# Mutational analysis of a nanobody designed against a bacterial SRPBCC protein

The target was a bacterial SRPBCC domain-containing protein.

Target sequence: MSAAGVETRTVTVEREIAHPAERIWRALTEPHLIAEWLMANDFVPEAGHRFGLKAEWGDLNCEVLEIEPERTLAYRWAGLGLDSVVTWTLTPVAGGTRLTMVQTGFLPEQKLAYHGARAGWPRFLDRLETVLAGLG

Starting nanobody, numbered sequentially along the chain: QVQLQESGGGLVQPGGSLRLSCAASGFTGSINMSYWVRQAPEKGLEWVSTIFSKGKYTYYKDSVKGRFTVSRDNAKNTLYLQMNSLKPEDAAQYYCAAITNDNGQFSLYRGQGTQVTVSS

Modelled complex:
């Protein structure tokens, strides 16, 4: 929830993916793989690590908040007025892994960012599934 | 001004070895993350290996694991790629690259490359 007491909007995207959690975890945490499906980055899988993501429209400032290997990754996702948290959760299911992304912290006036995230995350996840298929 | 200069390429036989160097100059402080990419004929740029400045985190493309070793010499501000057991598919122009994040300004740098040729 937002620290300011202002209610914020949330984007949730979920996919059941026919790959083991270990493989999906590689794609979420290895910089060269993140660069293939998401953005150029200097990610390190350590809580408190600050990293960047290079978006077409500007740079995002991120910080790893929580990390449980093959289960949970959360980081701050901030830039151009947005101050949000992205949380990834991997849950084992029959035949693969349920991957859930939750992005919280969109202020009511940030309608373009909110709708952009709603449209954009499914496209990023399409690319993620392509990257995973390439890993075998 | 920031410069990356690769060296150490050349012609080797299959199974041979080369050590590539990438000398960095003009960076404020040490480079946080460096990596090697390569470009073979008829292919785009292909990532090979990544190392963070502390050296604790290193990553390799699956096809080079066990054969290539990335390392740094912080005193010389130089990145290395030791390439052993070279195969014809490793022939490419090899580039070193770096990413900096200076007060939210994210910058990518890449050198001009050095050619590795593996004769069959």
């Amino acid at each position: 929830m937002s620290a300011a007491g202002v209610e914020t909007r949330t984007v949730t995207v979920e996919r059941e993916i026919a790959h083991p959690a270990e493989r999906i975890w590689r794609a979420l945490t290895e910089p060269h793989l993140i660069a293939e499906w998401l953005m150029a980055n200097d990610f390190v899988p350590e809580a408190g690590h600050r990293f960047g993501l290079k978006a077409e429209w500007g740079d995002l400032n991120c910080e790893v908040l929580e990390i449980e290997p093959e289960r949970t990754l959360a980081y701050r996702w901030a830039g151009l007025g947005l101050d949000s948290v992205v949380t990834w959760t991997l849950t084992p299911v029959a035949g693969g892994t349920r991957l859930t992304m939750v992005q919280t912290g969109f202020l009511p006036e940030q309608k373009l960012a909110y709708h952009g995230a709603r449209a954009g995350w499914p496209r990023f996840l399409d690319r993620l599934e392509t990257v995973l298929a390439g890993l075998g | 001004q920031v410069q990356l200069q690769e060296s150490g390429g050349g012609l080797v036989q299959p199974g041979g070895s080369l050590r590539l160097s990438c000398a960095a100059s003009g960076f404020t402080g040490s480079i946080n993350m460096s990596y090697w990419v390569r470009q073979a004929p008829e292919k785009g740029l292909e990532w090979v290996s990544t190392i963070f400045s502390k050296g604790k985190y290193t990553y390799y493309k699956d096809s080079v694991k066990g054969r290539f070793t990335v390392s740094r010499d912080n005193a010389k501000n130089t990145l290395y790629l030791q390439m052993n057991s070279l195969k014809p598919e490793d022939a490419a122009q090899y580039y070193c690259a770096a990413i900096t994040n200076d007060n939210g300004q994210f910058s990518l740098y890449r050198g001009q490359g050095t050619q590795v040729t593996v004769s069959s």

All structures and changes in binding were computational predictions, and none was checked by experiment.

## 1. Phe106Val

Binder Phe106, in CDR3, lay against target Ala40, Asn41, Gly52, Lys54 and Asp59, with backbone hydrogen bonds to the last two. Phe106Val ranked level with the starting design, which remained the incumbent. Valine packed only against Gly52 and Lys54 but kept both bonds, suggesting that the aromatic ring was dispensable.

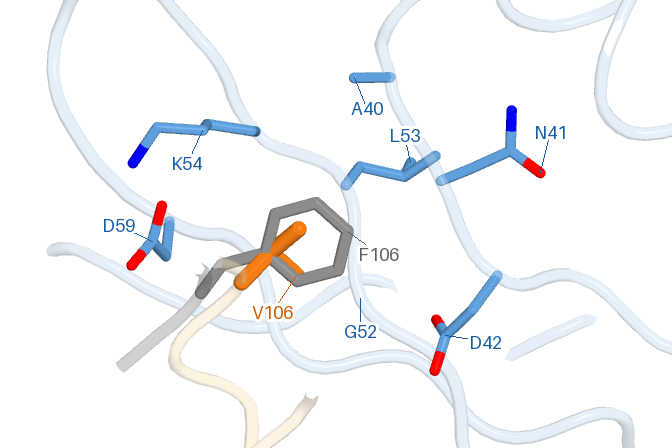
Phe106Val near target Gly52, Lys54 and Asp59, with the old side chain gray, the new one orange and target residues blue. Each close-up shows one of several predicted models, with close polar atoms joined by dashes; a bond that most other predictions lack is treated as absent in the text.

## 2. Met33Leu, Tyr57Phe and Asn101Leu

Binder Met33 (CDR1) touched target Asp42, while Tyr57 (CDR2) covered target Val44, Pro45 and Glu46 and hydrogen-bonded to Glu46. Asn101 (CDR3) grazed target Asp42, Phe51 and Gly52. The triple mutant scored far below the incumbent and had no reliable binding pose. Losing the tyrosine hydroxyl may have contributed, but no mutation was isolated.

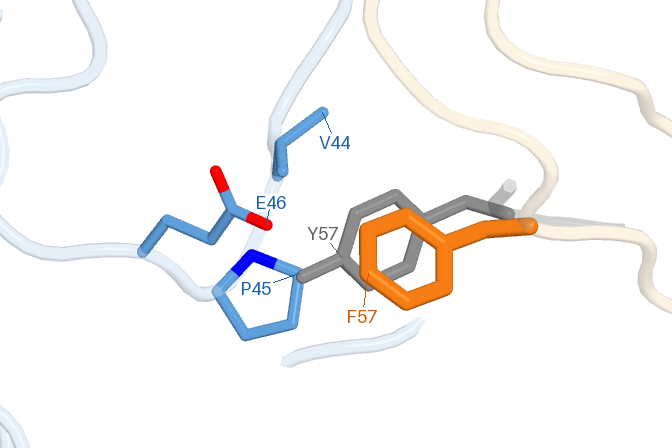
Tyr57Phe overlaid on the earlier pose, beside target Val44, Pro45 and Glu46.

## 3. Asn101Arg

Binder Asn101, with its marginal contacts, was changed alone to arginine. The mutant ranked better and became the incumbent. Arg101 packed against target Phe51, probably because its longer side chain spanned a gap that asparagine could not.

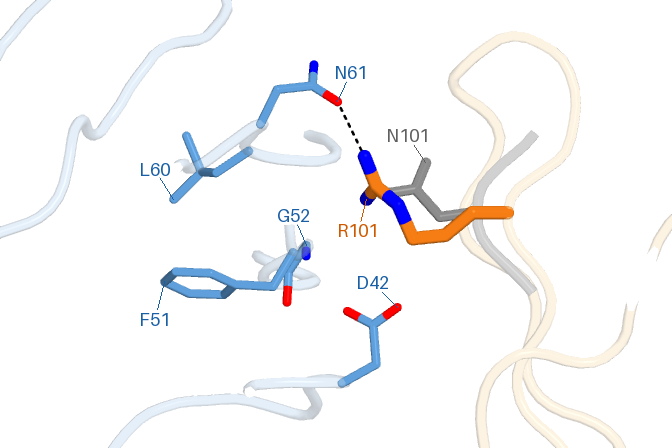
Asn101Arg near target Asp42, Phe51 and Gly52.

## 4. Phe106Ile and Leu108Ile

In the incumbent's CDR3, Phe106 retained its original contacts, whereas Leu108 had no persistent partner. Changing both to isoleucine was predicted to improve binding, and both mutations were carried forward. Ile106 lay against target Gly52, Leu53, Lys54 and Asp59 with its backbone bonds intact, and Ile108 met Lys54. Beta-branched residues favor an extended backbone, which may suit pairing with these target strands, although neither mutation could be credited alone.

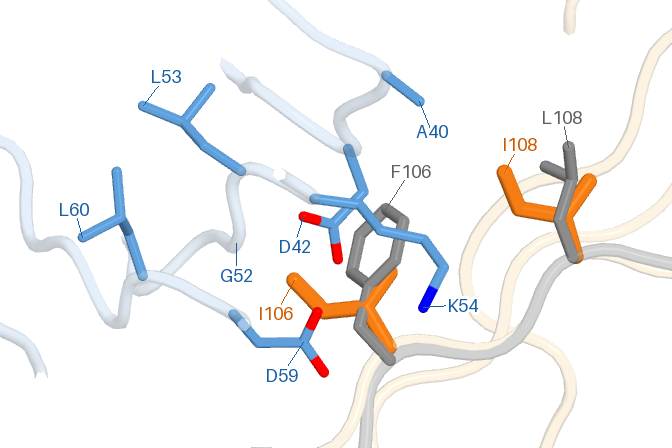
Phe106Ile and Leu108Ile beside target Gly52, Leu53, Lys54 and Asp59.

## 5. Tyr59Thr

Binder Tyr59, in CDR2, rested on target Glu30 and Pro31. Tyr59Thr ranked far worse than the incumbent and could not be placed confidently on the target. Aromatic rings pack well against proline, and threonine was probably too short to replace that contact.

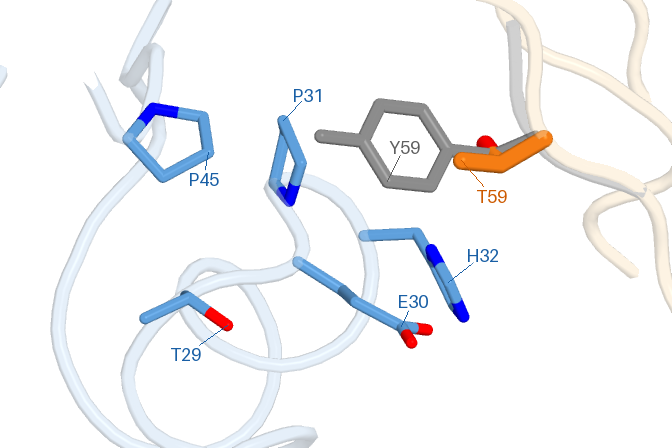
Tyr59Thr overlaid on the earlier pose, near target Glu30 and Pro31.

## 6. Tyr59Asn and Arg101Ile

Binder Tyr59 touched target Glu30 and Pro31. Arg101, besides meeting target Phe51, by now formed a salt bridge with Asp42 and a hydrogen bond to the Arg50 backbone. The double mutant was a far poorer predicted binder, with no dependable pose. Loss of the ring, the charge or both could have been responsible.

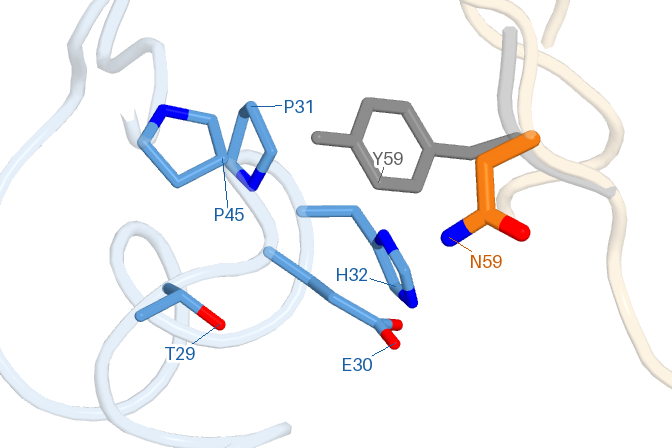
Tyr59Asn superposed on the earlier pose, near target Glu30 and Pro31.

## 7. Ile106Asp and Ile108Trp

Binder Ile106 lay along target Gly52 to Lys54 and Asp59, and Ile108 also touched Lys54. The mutant scored far below the incumbent, and its pose was uncertain. Aspartate may have been repelled by target Asp59, and tryptophan may have been too bulky.

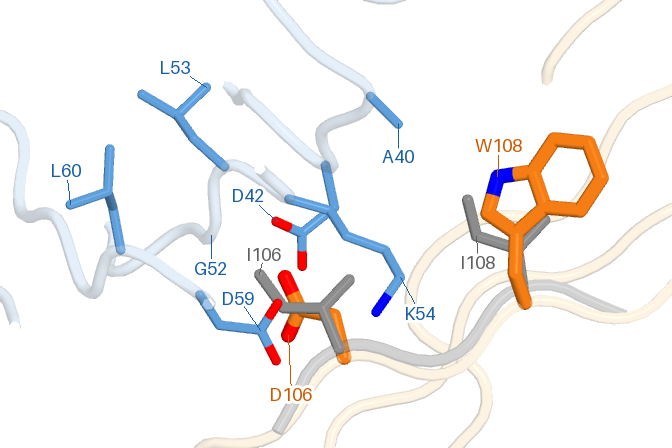
Ile106Asp and Ile108Trp overlaid on the earlier pose, near target Lys54 and Asp59.

## 8. Met33His

Binder Met33 sat against target Pro31 and Asp42. Met33His was predicted to impair binding severely. Histidine kept both partners and added a hydrogen bond to the target Phe43 backbone, but binder Phe52 lost contact with Asp42, and binder Ile108 with target Lys54. The rigid ring may have displaced an interface that flexible methionine accommodated.

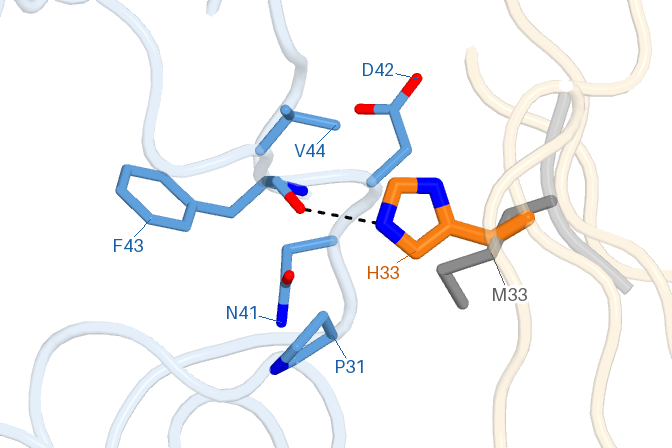
Met33His near target Pro31, Asp42 and Phe43.

## 9. Ile31Ser, Ser34Met and Gln105Thr

Binder Ile31 and Ser34 (CDR1) had no stable target contacts, and Gln105 (CDR3) only brushed target Asp59. The mutant scored above the incumbent and replaced it. The new residues added no contacts themselves, but binder Tyr59 gained target His32, and binder Ile99 gained target Asp42. This suggested an indirect effect on loop shape, attributable to no single mutation.

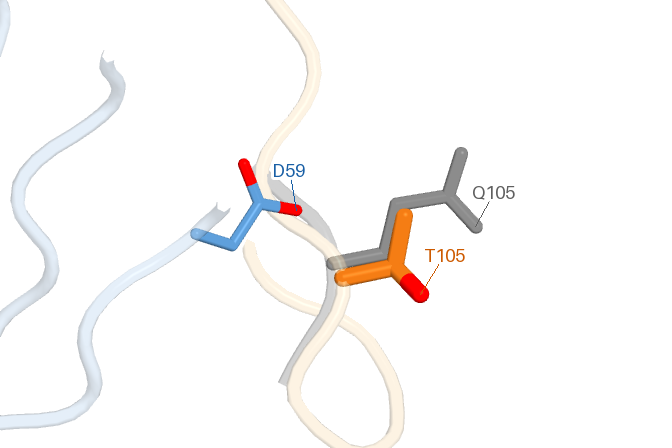
Gln105Thr beside target Asp59.

## 10. Met33Leu

Binder Met33, still touching target Pro31 and Asp42, was changed alone to leucine. The mutant ranked worse. Leucine kept both contacts, while target Asp42 gained a hydrogen bond from binder Asn32 and lost its packing with binder Ile99. The branched side chain may have fitted less well despite similar hydrophobicity.

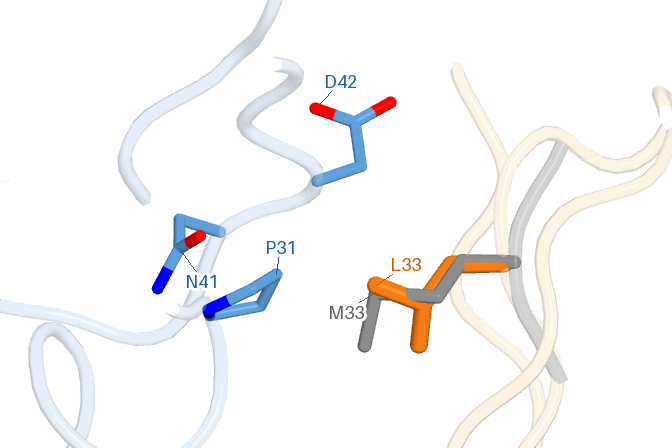
Met33Leu near target Pro31, Asn41 and Asp42.

## 11. Tyr59His and Thr105Arg

Binder Tyr59 spanned target Glu30, Pro31 and His32, and Thr105 skimmed target Asp59. The two mutations together were predicted to impair binding. His59 reached only Pro31, Arg105 stayed peripheral, and binder Ile99 lost target Asp42. Reduced coverage by the smaller ring was a plausible cause.

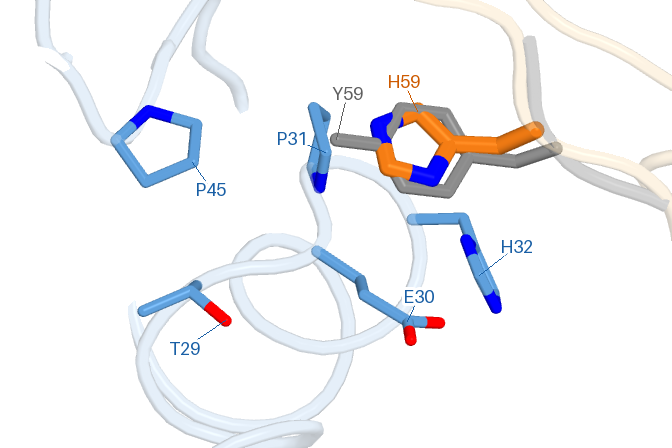
Tyr59His near target Glu30, Pro31 and His32.

## 12. Arg101Asn, Gly104Arg and Thr105Ser

In CDR3, Arg101 engaged target Asp42, Arg50 and Phe51, Gly104 made a backbone hydrogen bond to target Asn61, and Thr105 grazed target Asp59. The mutant scored about the same as the incumbent and was not kept. Asn101 hydrogen-bonded to Asp42, Arg104 and Ser105 made only glancing contacts, and binder Ile99 lost Asp42. The salt bridge thus appeared replaceable in this combination.

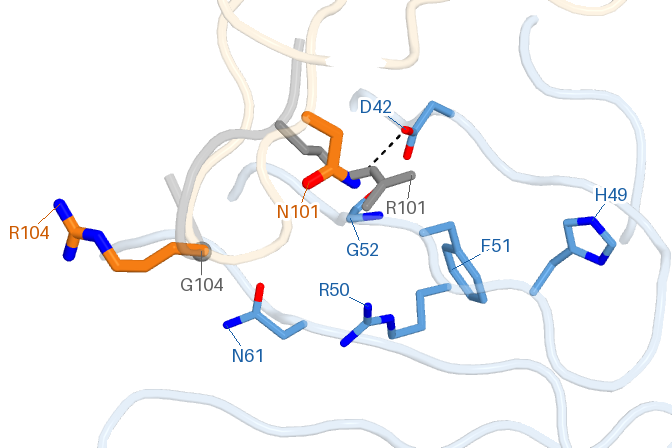
Arg101Asn and Gly104Arg near target Asp42, Phe51 and Asn61.

## 13. Lys56Arg

Binder Lys56, in CDR2, formed a salt bridge with target Glu46. Lys56Arg left predicted binding essentially unchanged, so lysine stayed. Arginine made the same bridge, suggesting that either positive side chain served.

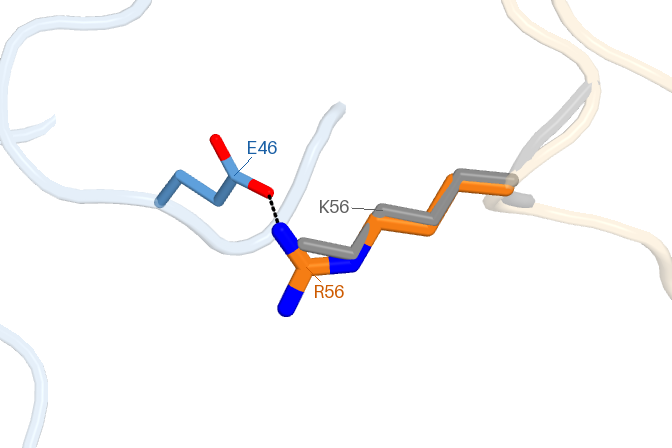
Lys56Arg beside target Glu46.

## 14. Tyr57Phe, Tyr59Leu and Ile106Met

Binder Tyr57 covered target Val44 to Glu46, Tyr59 covered target Glu30 to His32, and Ile106 lay along the target strands. The mutant was a poorer predicted binder than the incumbent. Phe57 retained only Pro45 and Leu59 only Glu30. Met106 kept the backbone bonds, but binder Ile99, Gly104 and Ile108 each lost a contact. Sparser packing in both loops probably outweighed a new bond between binder Asn32 and target Asp42.

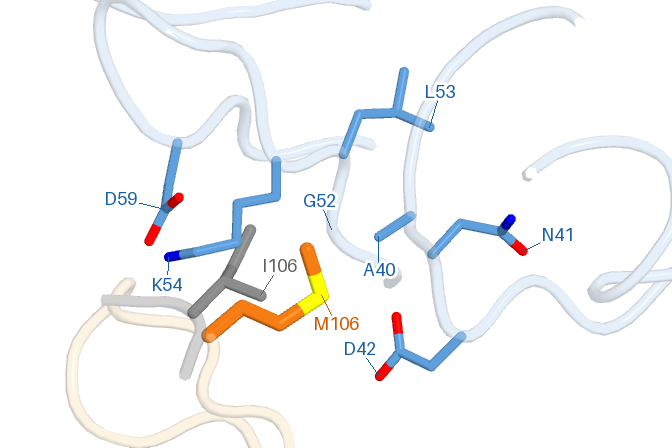
Ile106Met near target Asn41, Gly52, Lys54 and Asp59.

## 15. Met33Lys, Tyr57Phe and Arg101Phe

Binder Met33 and Arg101 both contacted target Asp42, and Tyr57 hydrogen-bonded to target Glu46. The mutant ranked far worse and gave no trustworthy pose. Removing polar partners from both acidic residues may have been costly, but the individual effects could not be separated.

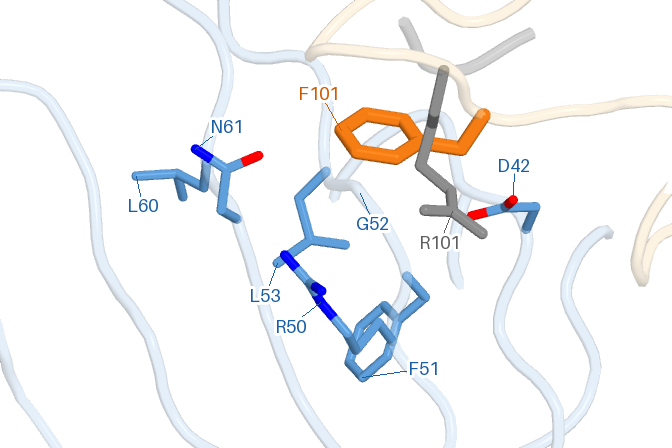
Arg101Phe near target Asp42, Arg50 and Phe51.

## 16. Tyr57Leu and Tyr59Phe

Binder Tyr57 lay over target Val44 to Glu46, and Tyr59 over target Glu30 to His32. The mutant scored far below the incumbent. Leu57 scarcely reached Pro45, and Glu46 lost both the hydrogen bond and its salt bridge with binder Lys56. Phe59 kept Glu30 and Pro31, so position 57 seemed the likelier source of the drop.

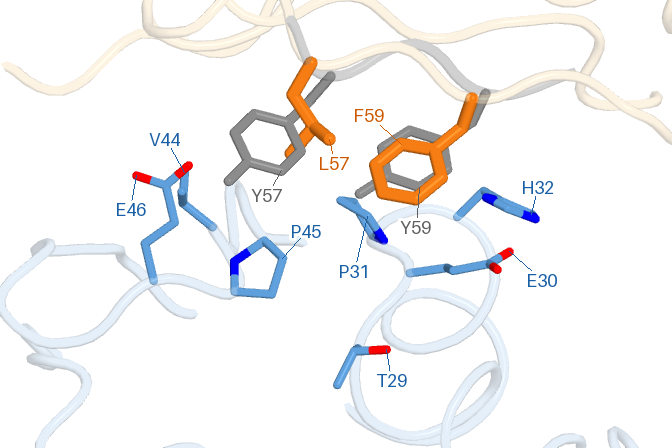
Tyr57Leu and Tyr59Phe near target Glu30, Pro31, Pro45 and Glu46.

## 17. Tyr59Leu and Ile99Ser

Binder Tyr59 contacted target Glu30 to His32, while Ile99 (CDR3) rested on target Asn41 and Asp42. The pair of mutations was predicted to impair binding greatly, and no reliable pose emerged. Shrinking both side chains presumably removed packing from two patches at once.

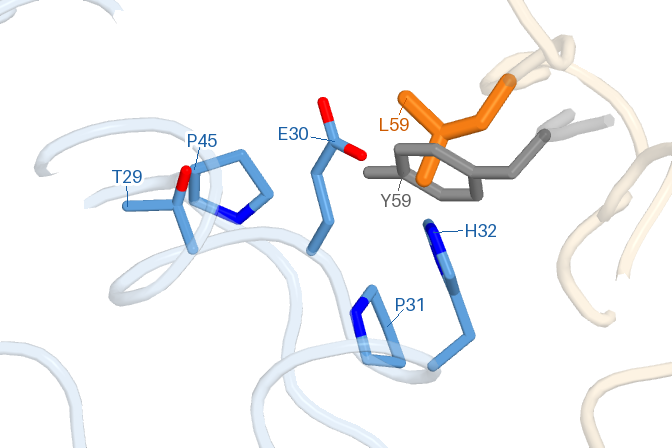
Tyr59Leu near target Glu30, Pro31 and His32.

## 18. Met33Arg and Gly104Glu

Binder Met33 touched target Pro31 and Asp42, and Gly104 had a backbone bond to target Asn61. The mutant ranked worse. Those contacts survived, and Arg33 added a bond to the target Asn41 backbone. However, binder Arg101 exchanged its salt bridge to Asp42 and bond to target Arg50 for a bond to Asn61. A second arginine near Asp42 may have displaced the first.

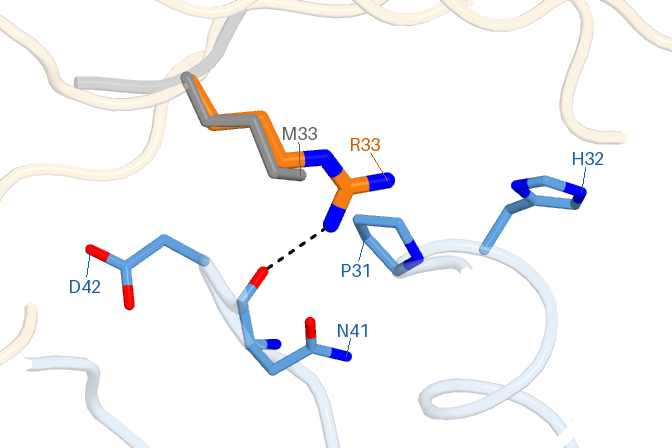
Met33Arg near target Pro31, Asn41 and Asp42.

## Final design

Mutant 9 was the best overall and ranked far better than the start, with a confidently predicted interface. It carried Ile31Ser, Ser34Met, Asn101Arg, Gln105Thr, Phe106Ile and Leu108Ile.

Final sequence: QVQLQESGGGLVQPGGSLRLSCAASGFTGSSNMMYWVRQAPEKGLEWVSTIFSKGKYTYYKDSVKGRFTVSRDNAKNTLYLQMNSLKPEDAAQYYCAAITRDNGTISIYRGQGTQVTVSS

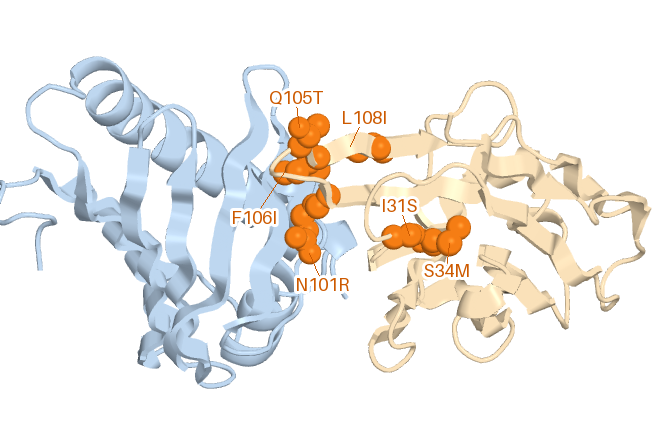
The final complex, with the target pale blue, the binder pale orange and side chains that differ from the start as orange spheres.

## What the predictions favored

In CDR2, the predictions favored tyrosine at 57, packing on target Val44 to Glu46 and bonding to Glu46, and tyrosine at 59, covering target Glu30 to His32. Every mutant lacking either ranked worse, although only Tyr59 was changed alone. Lysine or arginine at 56 paired with Glu46. Binder Trp47 and Phe52 also made contacts but were never varied.

At binder position 33, flexible methionine was preferred to leucine or histidine. In CDR3, the favored arrangement had Ile99 and a hydrogen-bond donor at 101 near target Asp42, with arginine beating asparagine when compared alone. Position 106 suited a hydrophobic residue that preserved the backbone bonds to target Lys54 and Asp59, with isoleucine at both 106 and 108 ranking best.

The predictions argued against smaller side chains at 57 and 59, and against combinations placing a positive charge at 33, a hydrophobic residue at 101, or aspartate at 106 with tryptophan at 108. An added hydrogen bond did not improve predicted binding when it came with lost contacts elsewhere.